The target is a nucleoside 2-deoxyribosyltransferase from an unclassified Roseibium: MKTGRKTQPNRIAICGSMTFLSNMEILAHKLSMLGYQPNTPVPEEENLDWDELPTAKAIALKKQFLSGYFETIRESDIVLIANFKKHGVDGYIGANTLMEAACGYALHKPVYLLFAPGSQNCRLEALAIASGVLEGDLAGLPPLDAIV

The starting design is a helical minibinder of 89 residues: MSRGEFEREHRRLKRRFERELQALRDFVARYVDPGRLSERPAGFLRRALEGADGFLARLNRDGDVALADIASLLDFLIREVRRAEAAMQ

The two are predicted to dock like this:
């Protein structure tokens, strides 16, 4: 349950592959300057070498990161899927990102895809839960009132 | 575009961004910090300042930020400063 809910939606959870972290940082700066309150995934997740961790530790850390970001999504008004190109796929959406989109959808948050998703296993599911596809243009997000 | 042309344009856009950011900082110090604006417009301006400060920090550590991204955020910053100044008239 969101505490101190404002009269207009302005909290945005940005979800995307950690390989897009630099792009998500730029996106967050643009959103902040537009008056939104963005969040990005924690940088610590990007710095881990998952293949070198013991399996039990990797599972525990994955649970920690997912649970923490699910709470961020719960406290947000909007979910924005930062689906840049990866592995030759336009609009790439990985497993973690799809779970985060589904979390927002189940909590009745509007979910926006930054780009149209190309061919990939989850394409239909991602489009089914999306409230819209921005085609790279943040103006497609729910507008905020002009100040003063 | 050559590397030298890129670096000159990057520096030029960064300087413009710094100037407009300073105008926003001065506005926030004059009107927002002493509570002369209501909570909603004050909150918008604080978030705009936070975003602009973060982007400048990125520009200071990354000389390869795309010129289009710098220009886009400079445009946003200019619009926010103009909107804020108009609201006080």
């Amino acid at each position: 349950m969101k505490t101190g809910r404002k009269t207009q939606p302005n909290r945005i959870a940005i979800c995307g592959s950690m390989t897009f972290l630099s792009n998500m940082e730029i996106l967050a700066h643009k959103l902040s300057m537009l008056g939104y309150q963005p969040n990005t995934p924690v940088p610590e997740e990007e710095n881990l070498d998952w293949d070198e961790l013991p399996t039990a530790k990797a599972i525990a850390l994955k649970k920690q990161f997912l649970s923490g970001y699910f709470e961020t999504i719960r406290e947000s008004d909007i979910v924005l899927i930062a689906n840049f190109k990866k592995h030759g796929v336009d609009g790439y959406i990985g497993a973690n990102t799809l779970m985060e989109a589904a979390c927002g959808y189940a909590l009745h948050k509007p979910v926006y895809l930054l780009f149209a998703p190309g061919s990939q296993n989850c394409r239909l599911e991602a489009l089914a839960i999306a409230s819209g596809v921005l085609e790279g243009d943040l103006a497609g997000l729910p507008p905020l009132d002009a100040i003063v | 575009m050559s590397r030298g042309e890129f670096e000159r344009e990057h520096r030029r856009l960064k300087r413009r961004f710094e100037r407009e950011l300073q105008a926003l900082r001065d506005f926030v110090a004059r009107y927002v910090d002493p509570g002369r604006l209501s909570e909603r417009p004050a909150g918008f301006l604080r978030r705009a300042l936070e975003g602009a400060d973060g982007f400048l920090a990125r520009l200071n550590r990354d000389g390869d930020v795309a010129l289009a991204d710098i220009a886009s955020l400079l445009d946003f910053l200019i619009r926010e400063v103009r909107r804020a100044e108009a609201a006080m008239q």

The site on the target comprises a helical stretch from E25 to L34, the adjoining G35 to Q37, and the C-terminal loop from L144 to V148. All structures and binding outcomes here are computed, and none comes from an experiment. Each mutant is made from, and compared with, the best design so far, called the template.

Q: What does R47→T, in the binder's second helix, do?

A: The prediction stays about level. Neither design can be placed reliably on the target, so there are no contacts to interpret. The starting design remains the template.

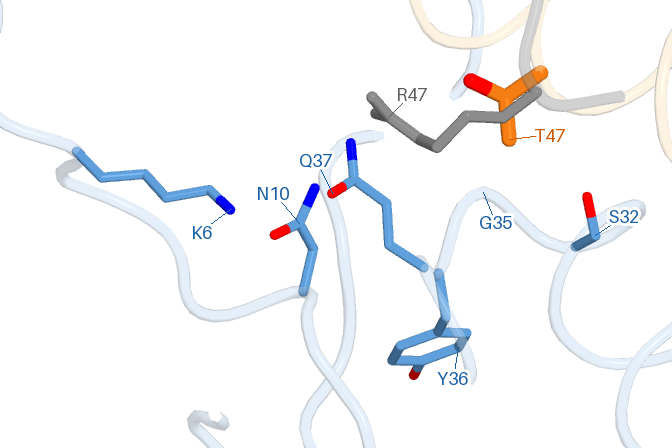
R47→T, with the old side chain in gray, the new one in orange, and target residues including S32, G35 and Q37 in blue. The close-ups each come from a single predicted structure, whose polar contacts are dashed; only those that persist from model to model count as bonds in the text.

Q: How does R47→N + A52→V, both in the second helix, fare?

A: It comes out behind in the prediction and is dropped. Asparagine and valine generally suit helices less well than the residues they replace, but with no dependable model of the complex, the cause is uncertain.

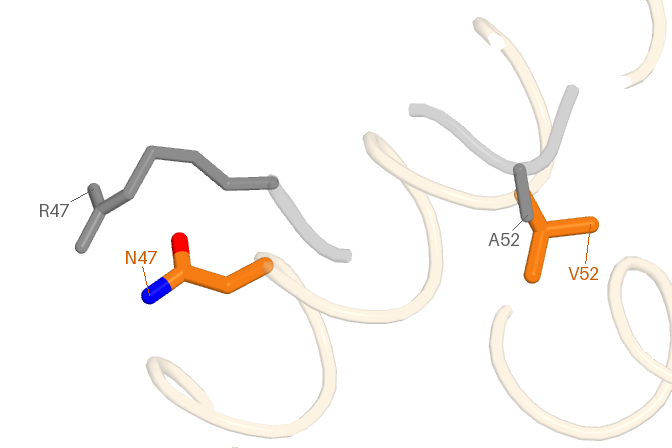
R47→N + A52→V, with the old binder laid onto the new pose.

Q: What about P41→S + L73→V, in the second and third helices?

A: The modelled interface improves, and this mutant becomes the template. The binder now takes a defined position: its S41 hydrogen-bonds to the backbone of target V148, and its V73 rests against target K30 and M33. Removing proline restores a backbone NH and may relax the second helix, though this pair cannot separate the two effects.

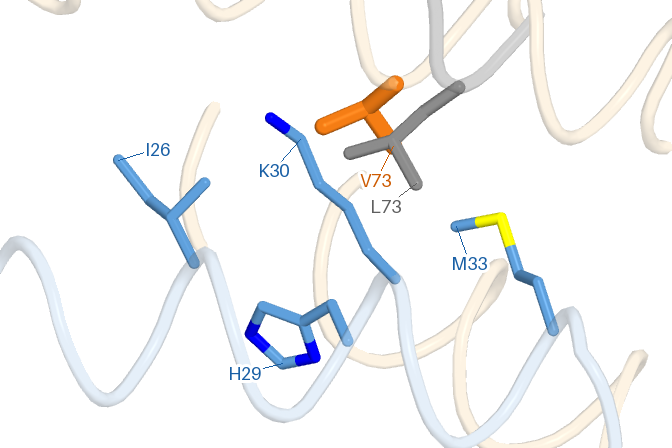
L73→V beside target I26, H29, K30 and M33.

Q: What follows from G54→H + F76→M, also in the second and third helices?

A: Little changes in the prediction, and the template stands. Binder H54 lies against target H29, which glycine only grazed. Binder M76 keeps the phenylalanine's contacts with target K30 and L34 and trades L138 for M33. Gains and losses elsewhere may balance out.

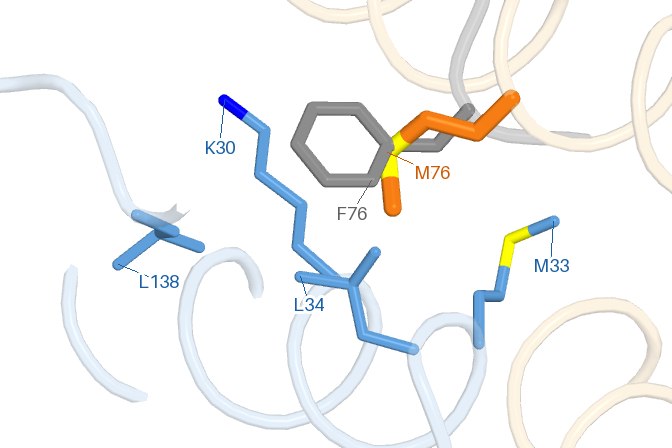
F76→M with target K30, M33, L34 and L138.

Q: How does S72→D + E80→L, both in the third helix, compare?

A: This mutant comes out ahead in the prediction, and both substitutions carry forward. At binder position 72, a hydrogen bond to target K30 becomes a salt bridge. Binder L80 has less contact with target M33 than the glutamate had, but removes a charge beside that nonpolar residue. Either change could help, as could a new contact between binder F55 and target I26.

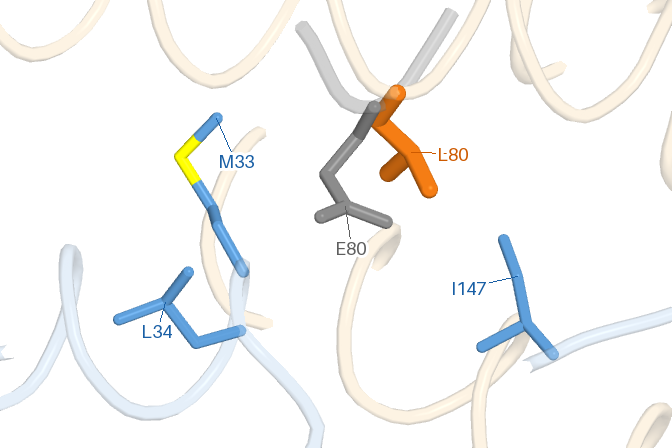
E80→L near target M33, L34 and I147.

Q: What happens with A48→V + G54→A, along the second helix?

A: The modelled interface deteriorates, so neither is kept. Binder V48 still meets target M33 but loses the alanine's backbone-to-backbone hydrogen bond with target S32. Binder position 54 only brushes target H29 in either form. Added bulk may hinder the helices' close approach.

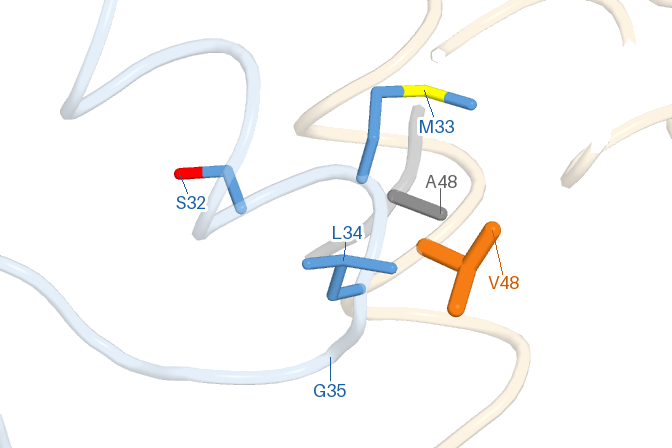
A48→V alongside target S32, M33, L34 and G35.

Q: And S41→Y + G54→L?

A: It falls far behind in the prediction and is discarded. In the template, binder S41 lightly touches target I147 and V148, and binder G54 skims target H29. With both enlarged, the binder has no reliable placement. Crowding is plausible, but there are no new contacts to confirm it.

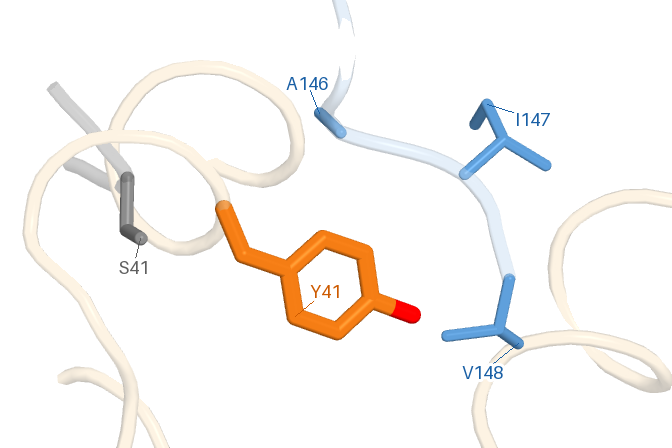
S41→Y with target A146, I147 and V148.

Q: What is the effect of R47→V alone?

A: The modelled interface deteriorates, and arginine stays. Binder R47 lies along target G35 and Q37 and hydrogen-bonds to the G35 backbone. Valine touches target S32 and Q37, but its short, nonpolar side chain cannot make that bond. This loss probably matters, despite contacts gained with the target's C-terminal loop.

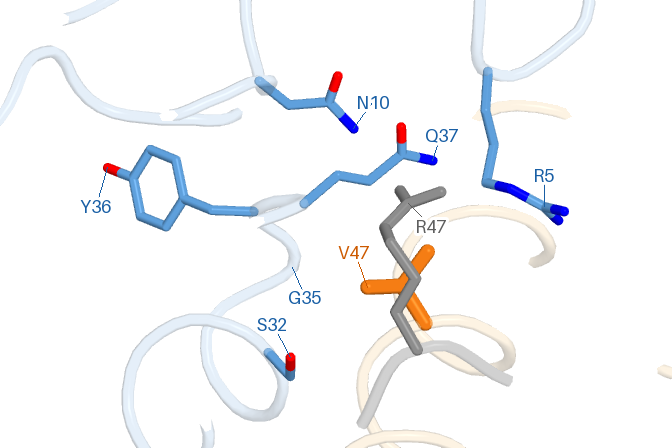
R47→V among target residues including S32, G35, Y36 and Q37.

Q: Where does G54→R + V73→M land?

A: Behind the template in the prediction, so it is set aside. Binder R54 makes fuller contact with target H29 than glycine did, and binder M73 adds H29 to the valine's partners, target K30 and M33. The contacts do not explain the result: touching more of the target need not favor a design.

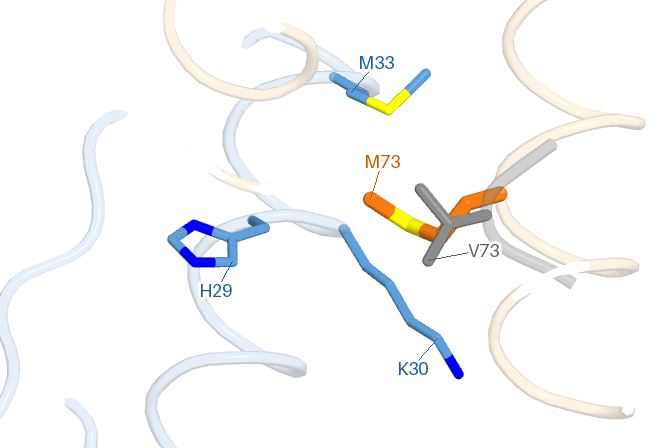
V73→M next to target H29, K30 and M33.

Q: What does R58→S + L80→Y, in the second and third helices, bring?

A: The modelled interface deteriorates, leaving the template in place. Binder R58 had a salt bridge with target E25 and a hydrogen bond to target S22, whereas serine offers a hydrogen bond to target H29. Binder Y80 leans on target I147 instead of grazing M33. The new contacts may not repay what the long arginine supplied.

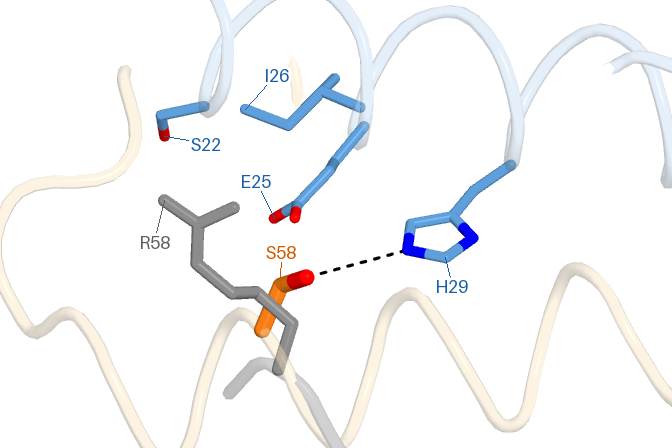
R58→S with target S22, E25, I26 and H29.

Q: How about S41→W + R58→I?

A: The prediction is roughly a tie, and neither is adopted. Binder W41 settles against target I147, which serine hardly reached. Binder I58 exchanges the arginine's polar bonds for packing against target E25, I26 and H29, while binder R61 takes over the salt bridge to E25, perhaps compensating.

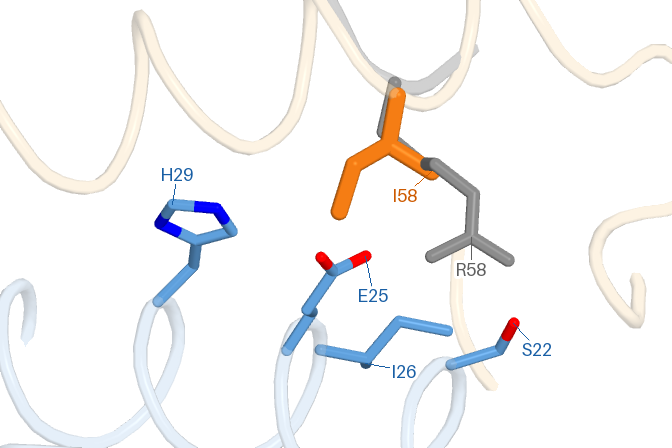
R58→I facing target S22, E25, I26 and H29.

Q: What does V73→L, which restores the starting residue, do?

A: The modelled interface improves, giving a new template. Both side chains contact target K30 and M33, but leucine reaches further and suits a helix better, which may improve the fit. Binder F17 now meets target M33 and binder R40 pairs with target D145, although binder D72 loses its salt bridge. In hindsight, P41→S probably drove the earlier gain.

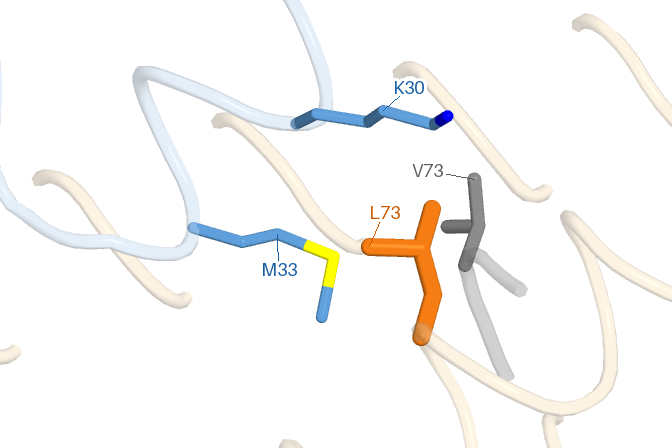
V73→L beside target K30 and M33.

Q: What comes of R47→H + G54→H?

A: This mutant comes out far behind in the prediction and is not kept. Binder H47 hydrogen-bonds to the target backbone at Y36 instead of G35, while binder H54, like glycine, scarcely meets target H29. The backbone hydrogen bonds from binder positions 47, 48 and 51 to target S32 disappear, suggesting that the second helix sits less snugly.

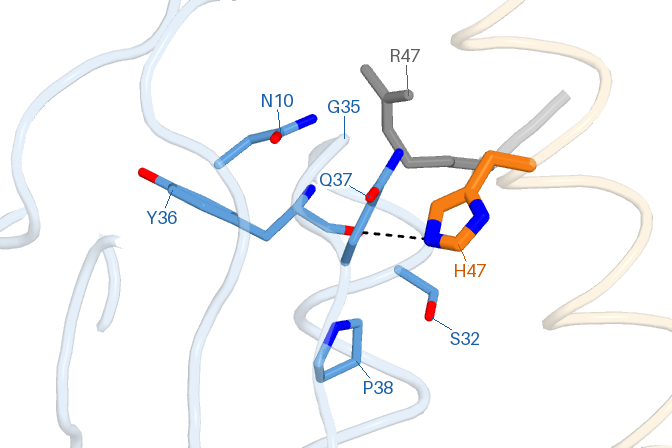
R47→H amid target residues including S32, G35, Y36 and Q37.

Q: How does R58→L + F76→I turn out?

A: The modelled interface improves greatly, and both join the template. Binder L58 gives up the arginine's polar bonds to target S22 and E25 and nestles against E25 and I26. Binder I76 keeps the contacts with target M33 and L34 and adds K30. Binder F55 and D69 also close in on target I26. Better nonpolar packing along the target helix is a likely reason, though neither substitution can take sole credit.

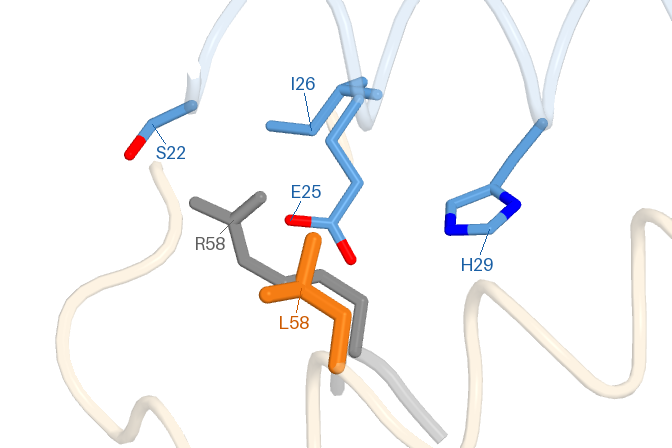
R58→L with target S22, E25, I26 and H29.

Q: What about L45→V + A48→V, in the second helix?

A: The modelled interface holds about steady, and the template is retained. Binder position 45 has no lasting target contact with either residue. Binder V48, like alanine, touches target M33 and keeps the backbone bond to target S32, so valine appears tolerable in this setting.

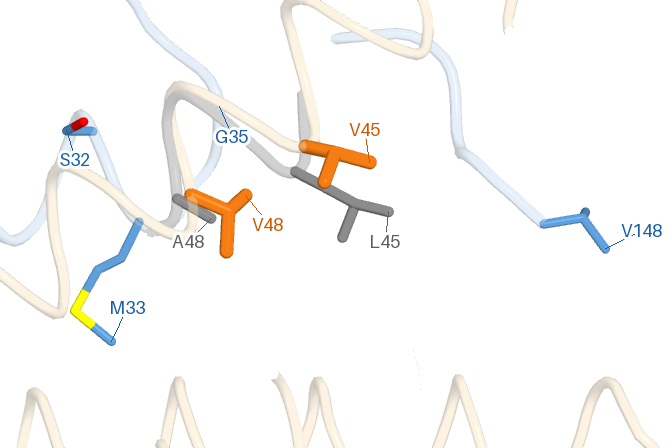
L45→V + A48→V near target S32, M33, G35 and V148.

Q: What is the result of G54→Y + D69→V, in the second and third helices?

A: The pair comes out behind in the prediction and is dropped. Binder Y54 spreads over target E25, I26 and H29 but loses the glycine's backbone hydrogen bond to H29. Binder V69 loses the aspartate's contact with target I26. Backbone bonds from binder R47 and G51 to target S32 also vanish, as might happen if the ring props the helices apart.

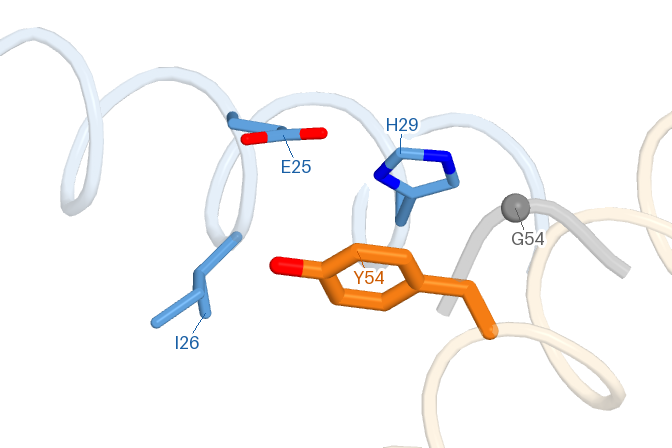
G54→Y alongside target E25, I26 and H29.

Q: How does A48→V + E50→S, both in the second helix, fare?

A: It draws about even in the prediction, so the template is unchanged. Binder V48 again preserves the alanine's contacts with target S32 and M33. Binder position 50 only skirts S32, whether glutamate or serine, so its charge seems to matter little.

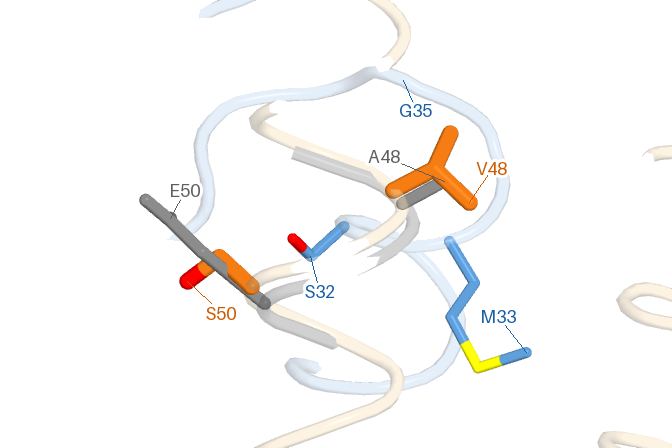
A48→V + E50→S with target S32, M33 and G35.

Q: What happens with F44→L + S72's replacement changed again, D72→E, in the second and third helices?

A: The prediction hardly moves, and neither carries forward. Binder L44 retains the phenylalanine's contacts with target G35, L144 and I147 but loses L34. Binder E72 forms a salt bridge with target K30, which aspartate only brushes in this template. The effects may cancel, or both may be small.

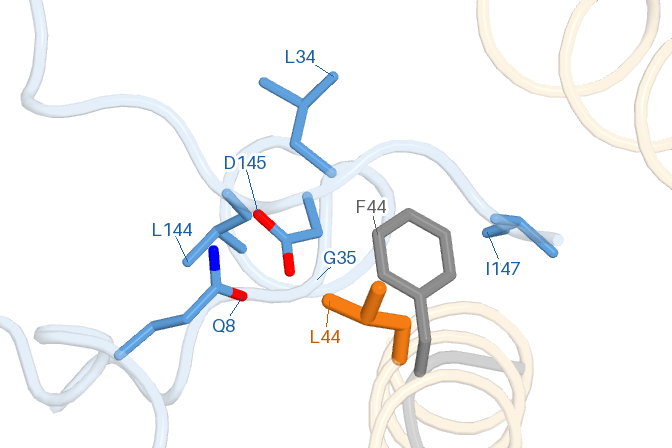
F44→L among target residues including L34, G35, L144 and I147.

The best design overall carries P41→S + R58→L + S72→D + F76→I + E80→L. It comes out far ahead of the start in the prediction, with a confidently modelled interface.

Its sequence is: MSRGEFEREHRRLKRRFERELQALRDFVARYVDPGRLSERSAGFLRRALEGADGFLALLNRDGDVALADIADLLDILIRLVRRAEAAMQ

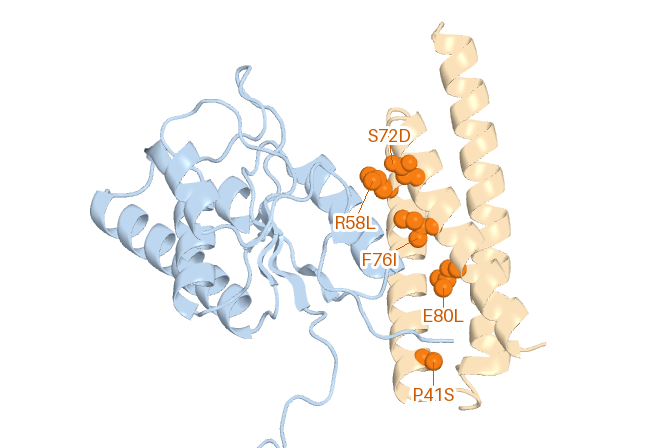
The whole final complex, with the target in pale blue, the binder in pale orange, and side chains that differ from the start as orange spheres.

Against this target, the predictions favor nonpolar cover for the helix at the site. Binder F17, A48, A52, L73, I76 and L77 surround target M33, while binder F55 and L58 cover target I26. Leucine is preferred to valine at binder position 73, and L58 and I76 are favored as a pair. At the target's C-terminal loop, the best model uses binder F44 for packing and S41 for a hydrogen bond, where proline is probably best avoided.

Polar contacts frame this patch. Once the binder has a defined position, the predictions favor arginine at its position 47, reaching the backbone of target G35. Binder R40 and R61 pair with target D145 and E25, whereas a salt bridge to target K30 appears dispensable.

The predictions also favor keeping the binder's second helix close to target H29 and S32, with backbone hydrogen bonds from binder R47, A48, G51 and G54. Binder position 48 can accept valine in some settings. No mutant replacing G54 comes out ahead and most fall behind, although each carries a second substitution. The choices to avoid are therefore a side chain at binder position 54 and a shorter replacement for binder R47.